The starting design was a minibinder of 66 residues, built as two helices joined by an acidic loop, set against a MipA/OmpV family protein from Myxococcales bacterium. Both helices lay across a mostly greasy patch of the target's strands, and the first also reached nearby loops. Every structure and every binding effect described here was computed, not measured, so whether any of these designs binds is unknown.

Target sequence: MLAGAALALLTSSVAEARTPLPTVEVVPSPRRVRLIDTRGPIQFGWGWSNHYRAPVYQMSFEAQTSFVALSNTTWLHLSLGESAVISAVRPPGEETTPGFLGLDLGLGLSRYAPRGPAFVVGASSGPRWSTDRDDLRPNGVGVVGKAELYPFYRTVTELVHDDRNWLRRYLLSGMNVWVSARWDWVGPQQANTYAAGVGLDVGRSIMLPVLMAVDRRR

Starting design: LKEIKKAMKEMYNFYLKFAIKIMKKIKELEEDGDDDDDDKKKEIKFLKLILFFLSMGLIALAIFLS

Predicted structure:
């Protein structure tokens, strides 16, 4: 059983707890498309680490699953993902760039505005691994705070109901910018890293159009 | 454009190096072949989870770099 399948089932259950859609227009909707609040951002960015005293590159992939509605526009989500931080500067005499990998489990809040931007904030923590070791036992722990803005966010209902440029709208709806602050203790190192970047929600921008295409083939 | 591509290439190499280490470790654990050790099975599942995330990152980076 893959973690992605379990998260998809949780998303479907939580999505049904949302407020009913207004029925102003009679439009048939596909009952099989229920993956409306799962986000899968892949994110890349640039930042600064006080430990390396150097710029860093940061990349992450997270699954973010909403499971409790706190209001009509705000959801509590669970996150599980990985991230990597590498120094942009290779120290003299080193053959590899310093860096570490992390796996993080966390919680956050997602705020949706109809036809407006979405805001996502969260905090997560988990083990860390550096690449300069031969073993794969975690040698660290960290905490990450992140904020995300989706300027062209659209709900699944808005995406499904009508648009001749659906590929463009799915892609734009998943585009995001983000900032993060993180505290990592990896081996003897303590690192405080601030970063910002861009990302794309794979779930909204790739998986949803595929699911709709598969549904239509029937 | 060149600076972004360089950064993503560095990240790709970082992910690849880690993925190779994980694949080697999984192969070691499977070759040990002692029995139905529950701790070994749990470790293999955990390593496969990490490898899944790394694989998604590698695919995304490869597409961007192509």
């Amino acid at each position: 059983m893959l973690a992605g399948a379990a998260l998809a089932l949780l998303t479907s259950s939580v999505a049904e707890a949302r407020t009913p859609l207004p029925t102003v227009e009679v439009v048939p909707s596909p009952r099989r498309v229920r993956l409306i609040d799962t986000r899968g951002p892949i994110q890349f960015g640039w930042g600064w680490s006080n430990h390396y005293r150097a710029p860093v590159y940061q990349m992450s992939f997270e699954a973010q699953t909403s499971f409790v509605a706190l209001s009509n526009t705000t959801w509590l989500h669970l996150s599980l993902g990985e991230s990597a931080v590498i120094s942009a500067v290779r120290p003299p005499g080193e053959e590899t760039t310093p860096g570490f990998l992390g796996l993080d489990l966390g919680l956050g809040l997602s705020r949706y505005a109809p036809r407006g931007p979405a805001f996502v904030v969260g905090a997560s923590s988990g083990p860390r691994w550096s690449t300069d070791r031969d073993d794969l036992r975690p040698n660290g722990v960290g905490v990450v705070g992140k904020a995300e803005l989706y300027p062209f966010y659209r709900t699944v209902t808005e995406l499904v109901h009508d648009d001749r440029n659906w590929l463009r709208r799915y892609l734009l709806s998943g585009m995001n910018v983000w900032v993060s602050a993180r505290w990592d203790w990896v081996g003897p190192q303590q690192a405080n890293t601030y970063a910002a970047g861009v990302g794309l929600d794979v779930g909204r921008s790739i998986m949803l159009p595929v699911l709709m295409a598969v549904d239509r083939r029937r | 454009l060149k600076e972004i591509k360089k950064a993503m290439k560095e990240m790709y190499n970082f992910y690849l190096k880690f993925a190779i280490k994980i694949m080697k470790k999984i192969k070691e654990l499977e070759e040990d072949g002692d029995d139905d050790d529950d701790d070994k099975k749990k470790e293999i599942k955990f390593l496969k989870l990490i490898l899944f995330f790394l694989s998604m990152g590698l695919i995304a980076l490869a597409i961007f770099l192509s």

On helix 1 of the binder, Ala7, Met8 and Met11 lay against target Phe44, with Met11 also covering target Tyr57, Met59 and Ile86. Phe14 sat among target Ala84, Ile86, Gly99, Phe100 and Thr131, and Tyr15 hydrogen-bonded to target Glu82. Further along, Phe18 met target Leu101 and Trp129, while the side chain of Lys21 hydrogen-bonded to the backbone of target Thr131 and Arg133. On helix 2, Phe46 and Ile50 touched target Trp129, and Phe53 filled a pocket lined by target Phe61, Leu80, Gly81, Glu82 and Leu103. This design was the first incumbent, the reference for each candidate until a better one replaced it.

The first candidate carried one edit, p.Leu47Ile on helix 2, and was predicted to bind worse than the incumbent, which therefore stayed in place. Leu47 had made only a marginal contact with target Leu136, and Ile47 made no lasting one. Both side chains are greasy and equal in size, so the change was one of shape alone, and the loss of so small a contact does not fully explain the result.

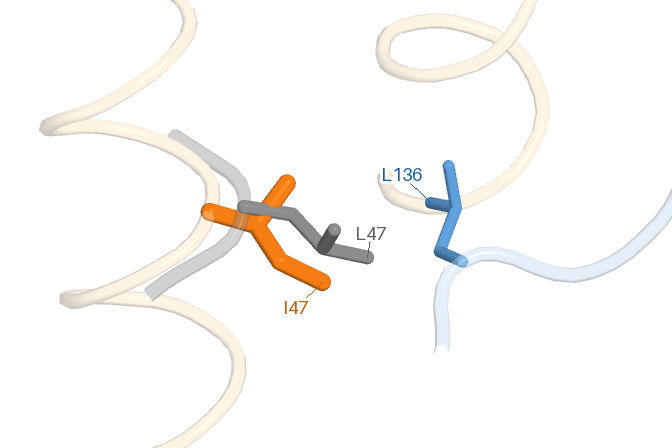
Close-up of p.Leu47Ile, with the old side chain in gray, the new one in orange and target Leu136 in blue. Only one of the repeated predictions is pictured each time, with dashes for its possible hydrogen bonds; the discussion ignores those that don't recur across predictions.

The next candidate combined p.Met11Gln/p.Lys21Leu/p.Phe46Asp, and its predicted affinity decreased by a large margin; none of the three was kept. In the incumbent, Met11 lay on target Phe44, Tyr57, Gln58, Met59 and Ile86, Lys21 held the backbone of target Thr131 and Arg133, and Phe46 rested on target Leu103 and Trp129. The model could not place the altered binder reliably, so its new contacts are unknown. Polar or charged groups replacing greasy ones at 11 and 46 probably suited these surfaces poorly, but the edits cannot be separated.

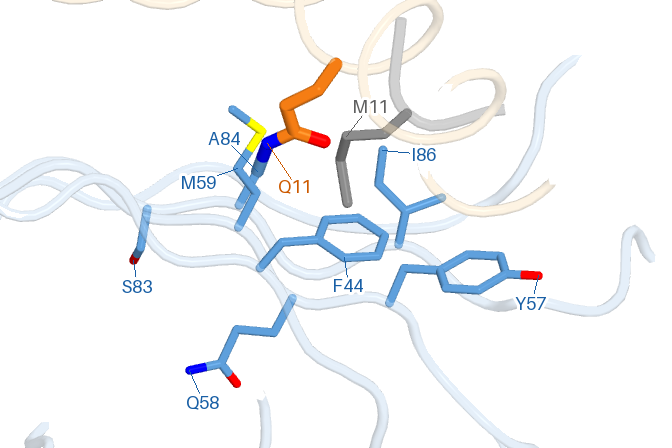
Close-up of p.Met11Gln, with target Phe44, Tyr57, Gln58, Met59, Ser83, Ala84 and Ile86.

A candidate with p.Lys21Ile/p.Ile22Leu/p.Phe53Leu followed, and it too was predicted to bind far worse, leaving the incumbent unchanged. Lys21 had again supplied its hydrogen bonds to the target backbone, Ile22 had touched target Leu136, and Phe53 had occupied the pocket around target Phe61 and Leu103. No trustworthy placement came out for the variant. Isoleucine cannot form the hydrogen bonds of Lys21, and leucine is smaller than phenylalanine; either may have contributed, and the candidate does not show which mattered more.

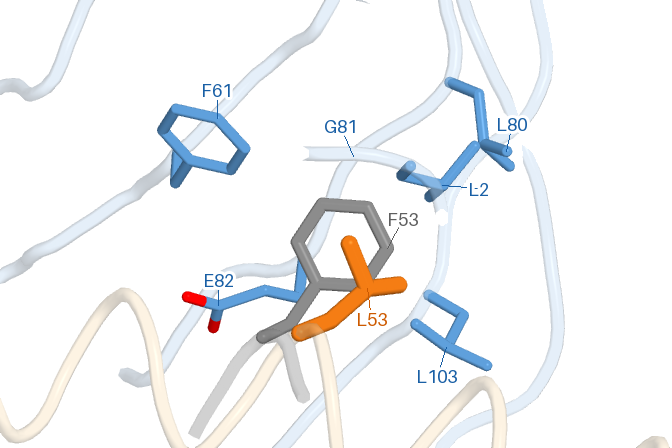
Close-up of p.Phe53Leu, with target Leu2, Phe61, Leu80, Gly81, Glu82 and Leu103.

Next came p.Phe14Leu/p.Ala60Val, one edit on each helix. The pair was predicted to bind worse, and the incumbent held. Phe14 had been surrounded by target Ala84, Ile86, Gly99, Phe100 and Thr131, whereas Ala60 only grazed target Ile42. The variant's pose was too uncertain to read. Leucine stays greasy but gives up the aromatic ring, which may have left the site around Phe14 less well filled, though Val60 could also have played a part.

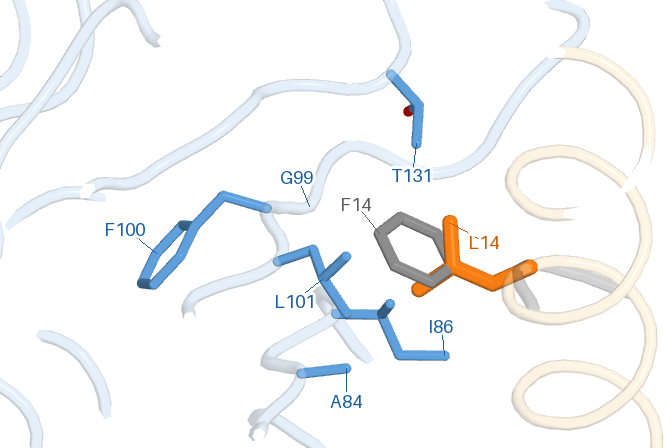
Close-up of p.Phe14Leu laid onto the earlier design's pose, with target Ala84, Ile86, Gly99, Phe100, Leu101 and Thr131.

In the following candidate, p.Phe53Glu stood alone, and predicted affinity decreased; the edit was dropped. Phe53 had touched target Phe61, Leu80, Gly81, Glu82 and Leu103 from helix 2. How Glu53 sat could not be settled. The likely reason is charge: a negative side chain replaced a greasy ring in a largely greasy pocket that also contains the negative target Glu82.

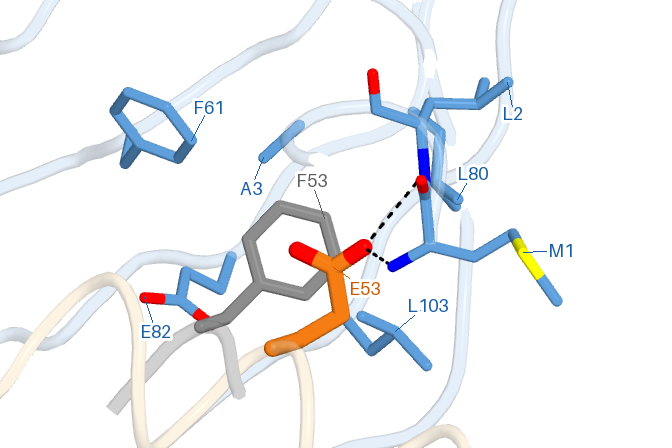
Close-up of p.Phe53Glu, with target Met1, Leu2, Ala3, Phe61, Leu80, Glu82 and Leu103.

The single edit p.Phe46Leu was predicted to bind better, and the design carrying it became the new incumbent. Phe46 had rested on target Leu103 and Trp129; Leu46 reached the same two residues only lightly. Elsewhere, binder Phe52 gained a contact with target Phe61. The weaker local contact does not account for the gain, although leucine did keep the position greasy.

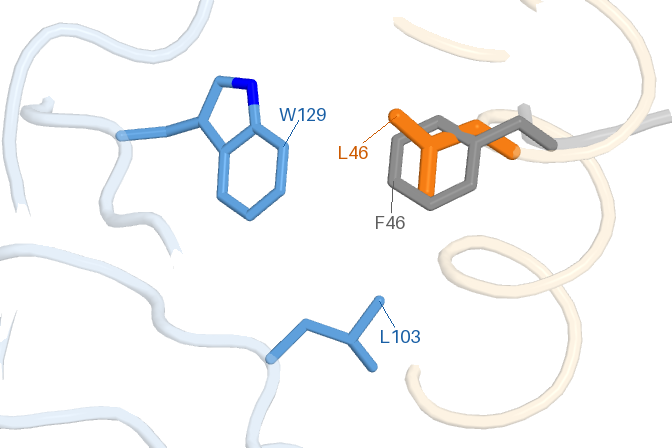
Close-up of p.Phe46Leu, with target Leu103 and Trp129.

With Leu46 in place, position 53 was changed again, this time by p.Phe53Met alone, and the candidate was predicted to bind worse. The incumbent kept Phe53. Met53 still touched target Glu82 and Leu103 but no longer met Phe61, Leu80 or Gly81. On helix 1, Tyr15 also lost its hydrogen bond to target Glu82, and Glu10 lost one to target Thr97. Methionine is greasy but lacks the ring, so it probably filled the pocket less completely.

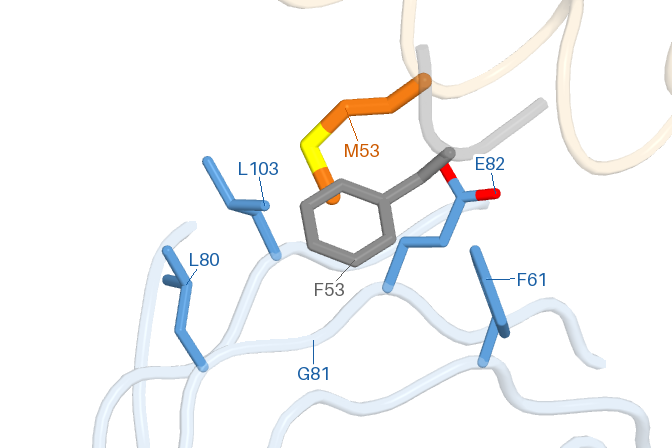
Close-up of p.Phe53Met, with target Phe61, Leu80, Gly81, Glu82 and Leu103.

One residue along, p.Leu54Ile left predicted affinity about the same, and the incumbent was retained. Both Leu54 and Ile54 rested on target Leu101. The contact between binder Phe52 and target Phe61 disappeared without a clear cost. Two greasy side chains of equal size seem to have been nearly interchangeable here.

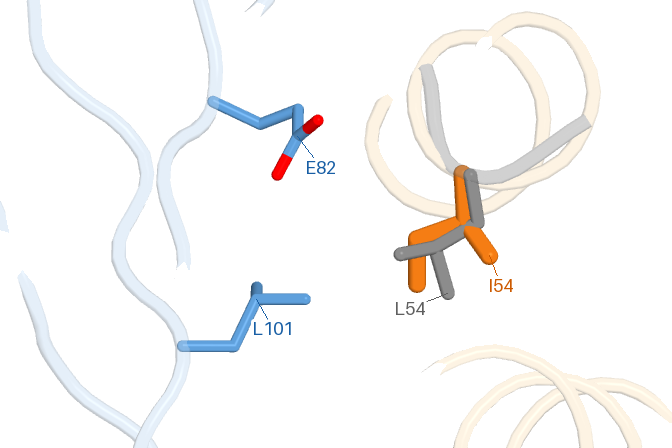
Close-up of p.Leu54Ile, with target Glu82 and Leu101.

The pair p.Lys17Phe/p.Glu43His was predicted to bind better, and both edits were carried forward in a new incumbent. On helix 1, Lys17 had lain against target Thr96, while Phe17 lay against target Thr131. On helix 2, Glu43 had made no lasting contact; the side chain of His43 hydrogen-bonded to the backbone of target Leu136 and rested on target Arg137. Lys21 also gained a salt bridge with target Asp134. Removing a negative charge near Arg137 may have helped, but the shares of the two edits are unknown.

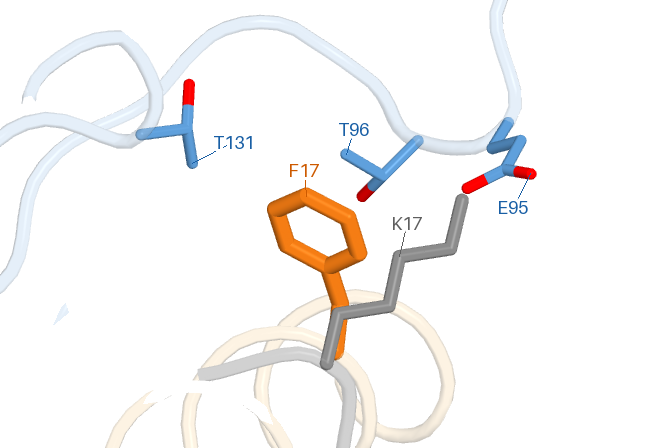
Close-up of p.Lys17Phe, with target Glu95, Thr96 and Thr131.

Built on that design, a candidate with p.Lys21Phe/p.Phe53Lys/p.Leu61Phe was predicted to bind far worse, so all three edits were discarded. Lys21 now held the backbone of target Thr131, paired with target Asp134 and lay on target Leu136. Phe53 still filled its pocket, and Leu61 touched target Met59. No dependable pose emerged for the replacements. Phe21 could not keep the salt bridge, and Lys53 put a charge into a greasy pocket; both are plausible causes, but neither was isolated.

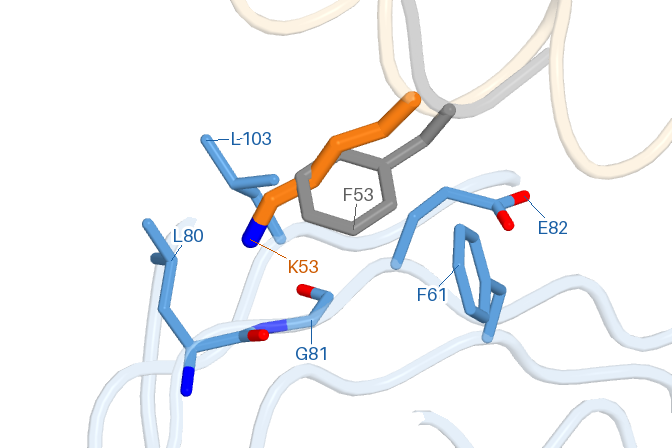
Close-up of p.Phe53Lys laid onto the earlier design's pose, with target Phe61, Leu80, Gly81, Glu82 and Leu103.

Three helix 1 edits, p.Glu10Met/p.Phe18Trp/p.Lys21Arg, came next; together they were predicted to bind better and formed the new incumbent. Glu10 had paired with target Arg90, whereas Met10 lay on target Tyr57 and Ala88. Trp18 kept the contacts of Phe18 with target Leu101, Trp129, Ser130 and Thr131 and added Leu136. Arg21 preserved the salt bridge with target Asp134 and hydrogen-bonded to the backbone of target Arg133. The larger aromatic surface at 18 may have contributed, though the gain belongs to the set.

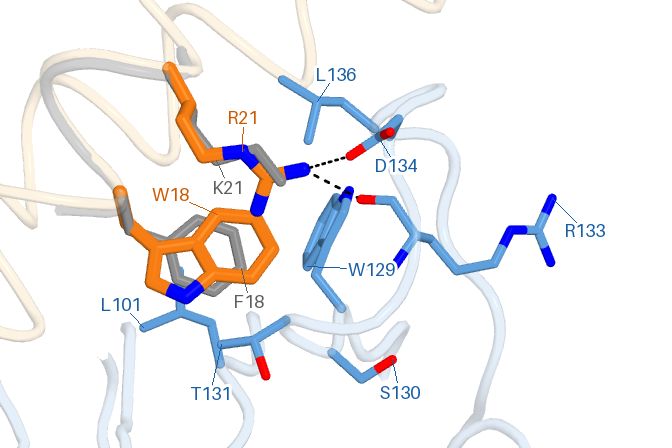
Close-up of p.Phe18Trp/p.Lys21Arg, with target Leu101, Trp129, Ser130, Thr131, Arg133, Asp134 and Leu136.

Another three-part candidate, p.Leu1Ser/p.Gly57Asn/p.Ala62Lys, was also predicted to bind better and replaced the incumbent. Residues 1 and 62 made no lasting target contact before or after. Gly57 had only brushed target Met59, while Asn57 lay against it and hydrogen-bonded to target Glu82. That polar side chain, which glycine lacks, offers a likely reason, but the other two edits were never tested apart from it.

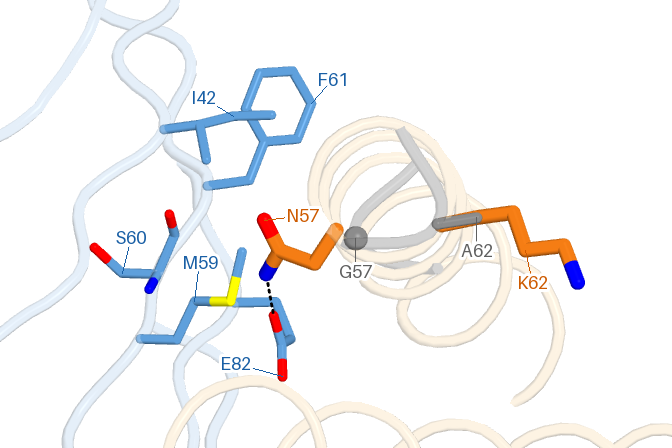
Close-up of p.Gly57Asn/p.Ala62Lys, with target Ile42, Met59, Ser60, Phe61 and Glu82.

The edit p.Leu49Arg, made alone on helix 2, was predicted to bind far worse, and the incumbent stood. Leu49 had lain against target Leu103; Arg49 lost that contact and only skimmed target Leu2. Placing a large, positively charged side chain where a greasy one had met a greasy target residue probably carried a high cost.

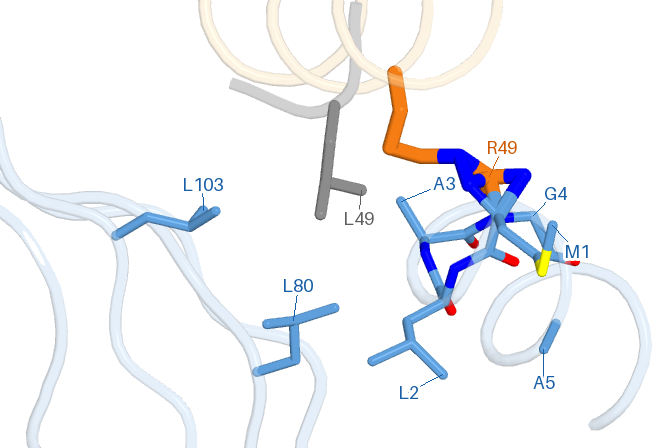
Close-up of p.Leu49Arg, with target Met1, Leu2, Ala3, Gly4, Ala5, Leu80 and Leu103.

A candidate bearing p.Ile50Trp/p.Phe53Leu/p.Asn57Tyr likewise showed a large decrease in predicted affinity, and none of its edits was adopted. Ile50 had touched target Glu82, Leu101 and Trp129, Phe53 had covered target Phe61, Leu80, Gly81 and Glu82, and Asn57 had bonded to Glu82. The new side chains could not be positioned with confidence. Two of them were much bulkier than those they replaced, so crowding is possible, but no single edit can be blamed.

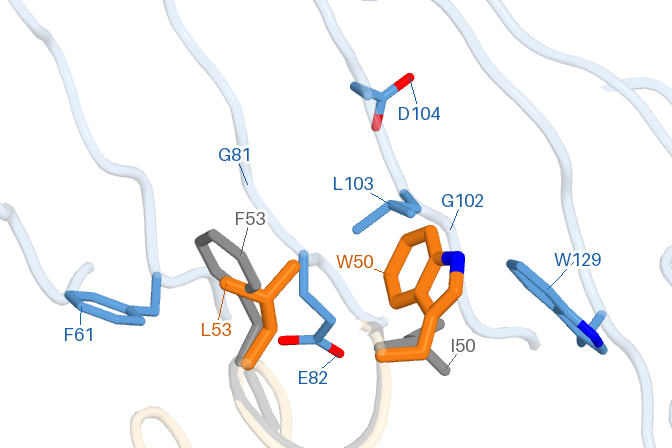
Close-up of p.Ile50Trp/p.Phe53Leu laid onto the earlier design's pose, with target Phe61, Gly81, Glu82, Gly102, Leu103, Asp104 and Trp129.

The candidate p.Met10Leu/p.Arg21Asn/p.Ile22Gln, with all its edits on helix 1, was predicted to bind far worse, and the incumbent was kept. Met10 had covered target Tyr57, Ala88 and Thr97, Arg21 had held the backbone of target Arg133 and lain on Leu136, and Ile22 had lightly touched Leu136. The variant's contacts could not be resolved. Asparagine is shorter than arginine and uncharged, which may have weakened the hold at 21, but the three effects remain mixed.

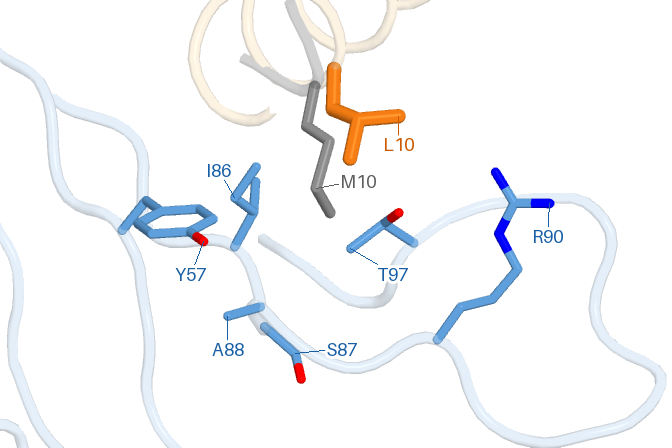
Close-up of p.Met10Leu laid onto the earlier design's pose, with target Tyr57, Ile86, Ser87, Ala88, Arg90 and Thr97.

The best design overall was therefore the one completed by p.Leu1Ser/p.Gly57Asn/p.Ala62Lys, which also carried p.Phe46Leu, p.Lys17Phe/p.Glu43His and p.Glu10Met/p.Phe18Trp/p.Lys21Arg. It was predicted to bind far better than the starting design, with a confidently modelled interface.

Final design: SKEIKKAMKMMYNFYLFWAIRIMKKIKELEEDGDDDDDDKKKHIKLLKLILFFLSMNLIALKIFLS

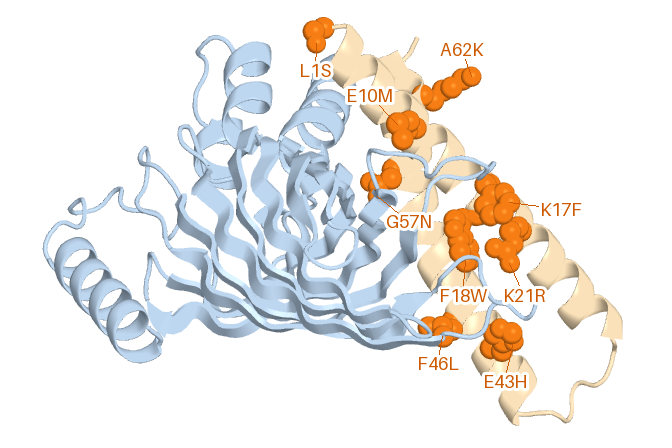
The whole final complex, with the target in pale blue, the binder in pale orange and the side chains that differ from the start as orange spheres.

Taken together, the predictions favored a binder that covered the target's greasy strands with greasy side chains and kept polar groups for the edges. Position 53 gave the clearest lesson: phenylalanine was favored in the pocket around target Phe61 and Leu80, since glutamate and methionine each did worse alone, and leucine and lysine appeared only in sets that did far worse. Position 49 needed a greasy residue against target Leu103, and arginine there was to be avoided. Leucine was favored over phenylalanine at 46, and over isoleucine at 47, while 54 accepted either leucine or isoleucine.

Other preferences were less certain because edits came together. Met11 and Phe14 appeared worth keeping against the patch around target Ile86, and tryptophan at 18 belonged to a favorable set. At 21, a long, positively charged side chain that could reach the backbone near target Arg133 looked best: lysine and arginine both served, whereas leucine, isoleucine, phenylalanine and asparagine appeared only in sets that did far worse. Histidine at 43, near target Leu136 and Arg137, and asparagine at 57, beside target Glu82, also came with gains. The predictions advised against putting charge into the greasy center, and gave reason for caution about bulky aromatics at 50 and 57.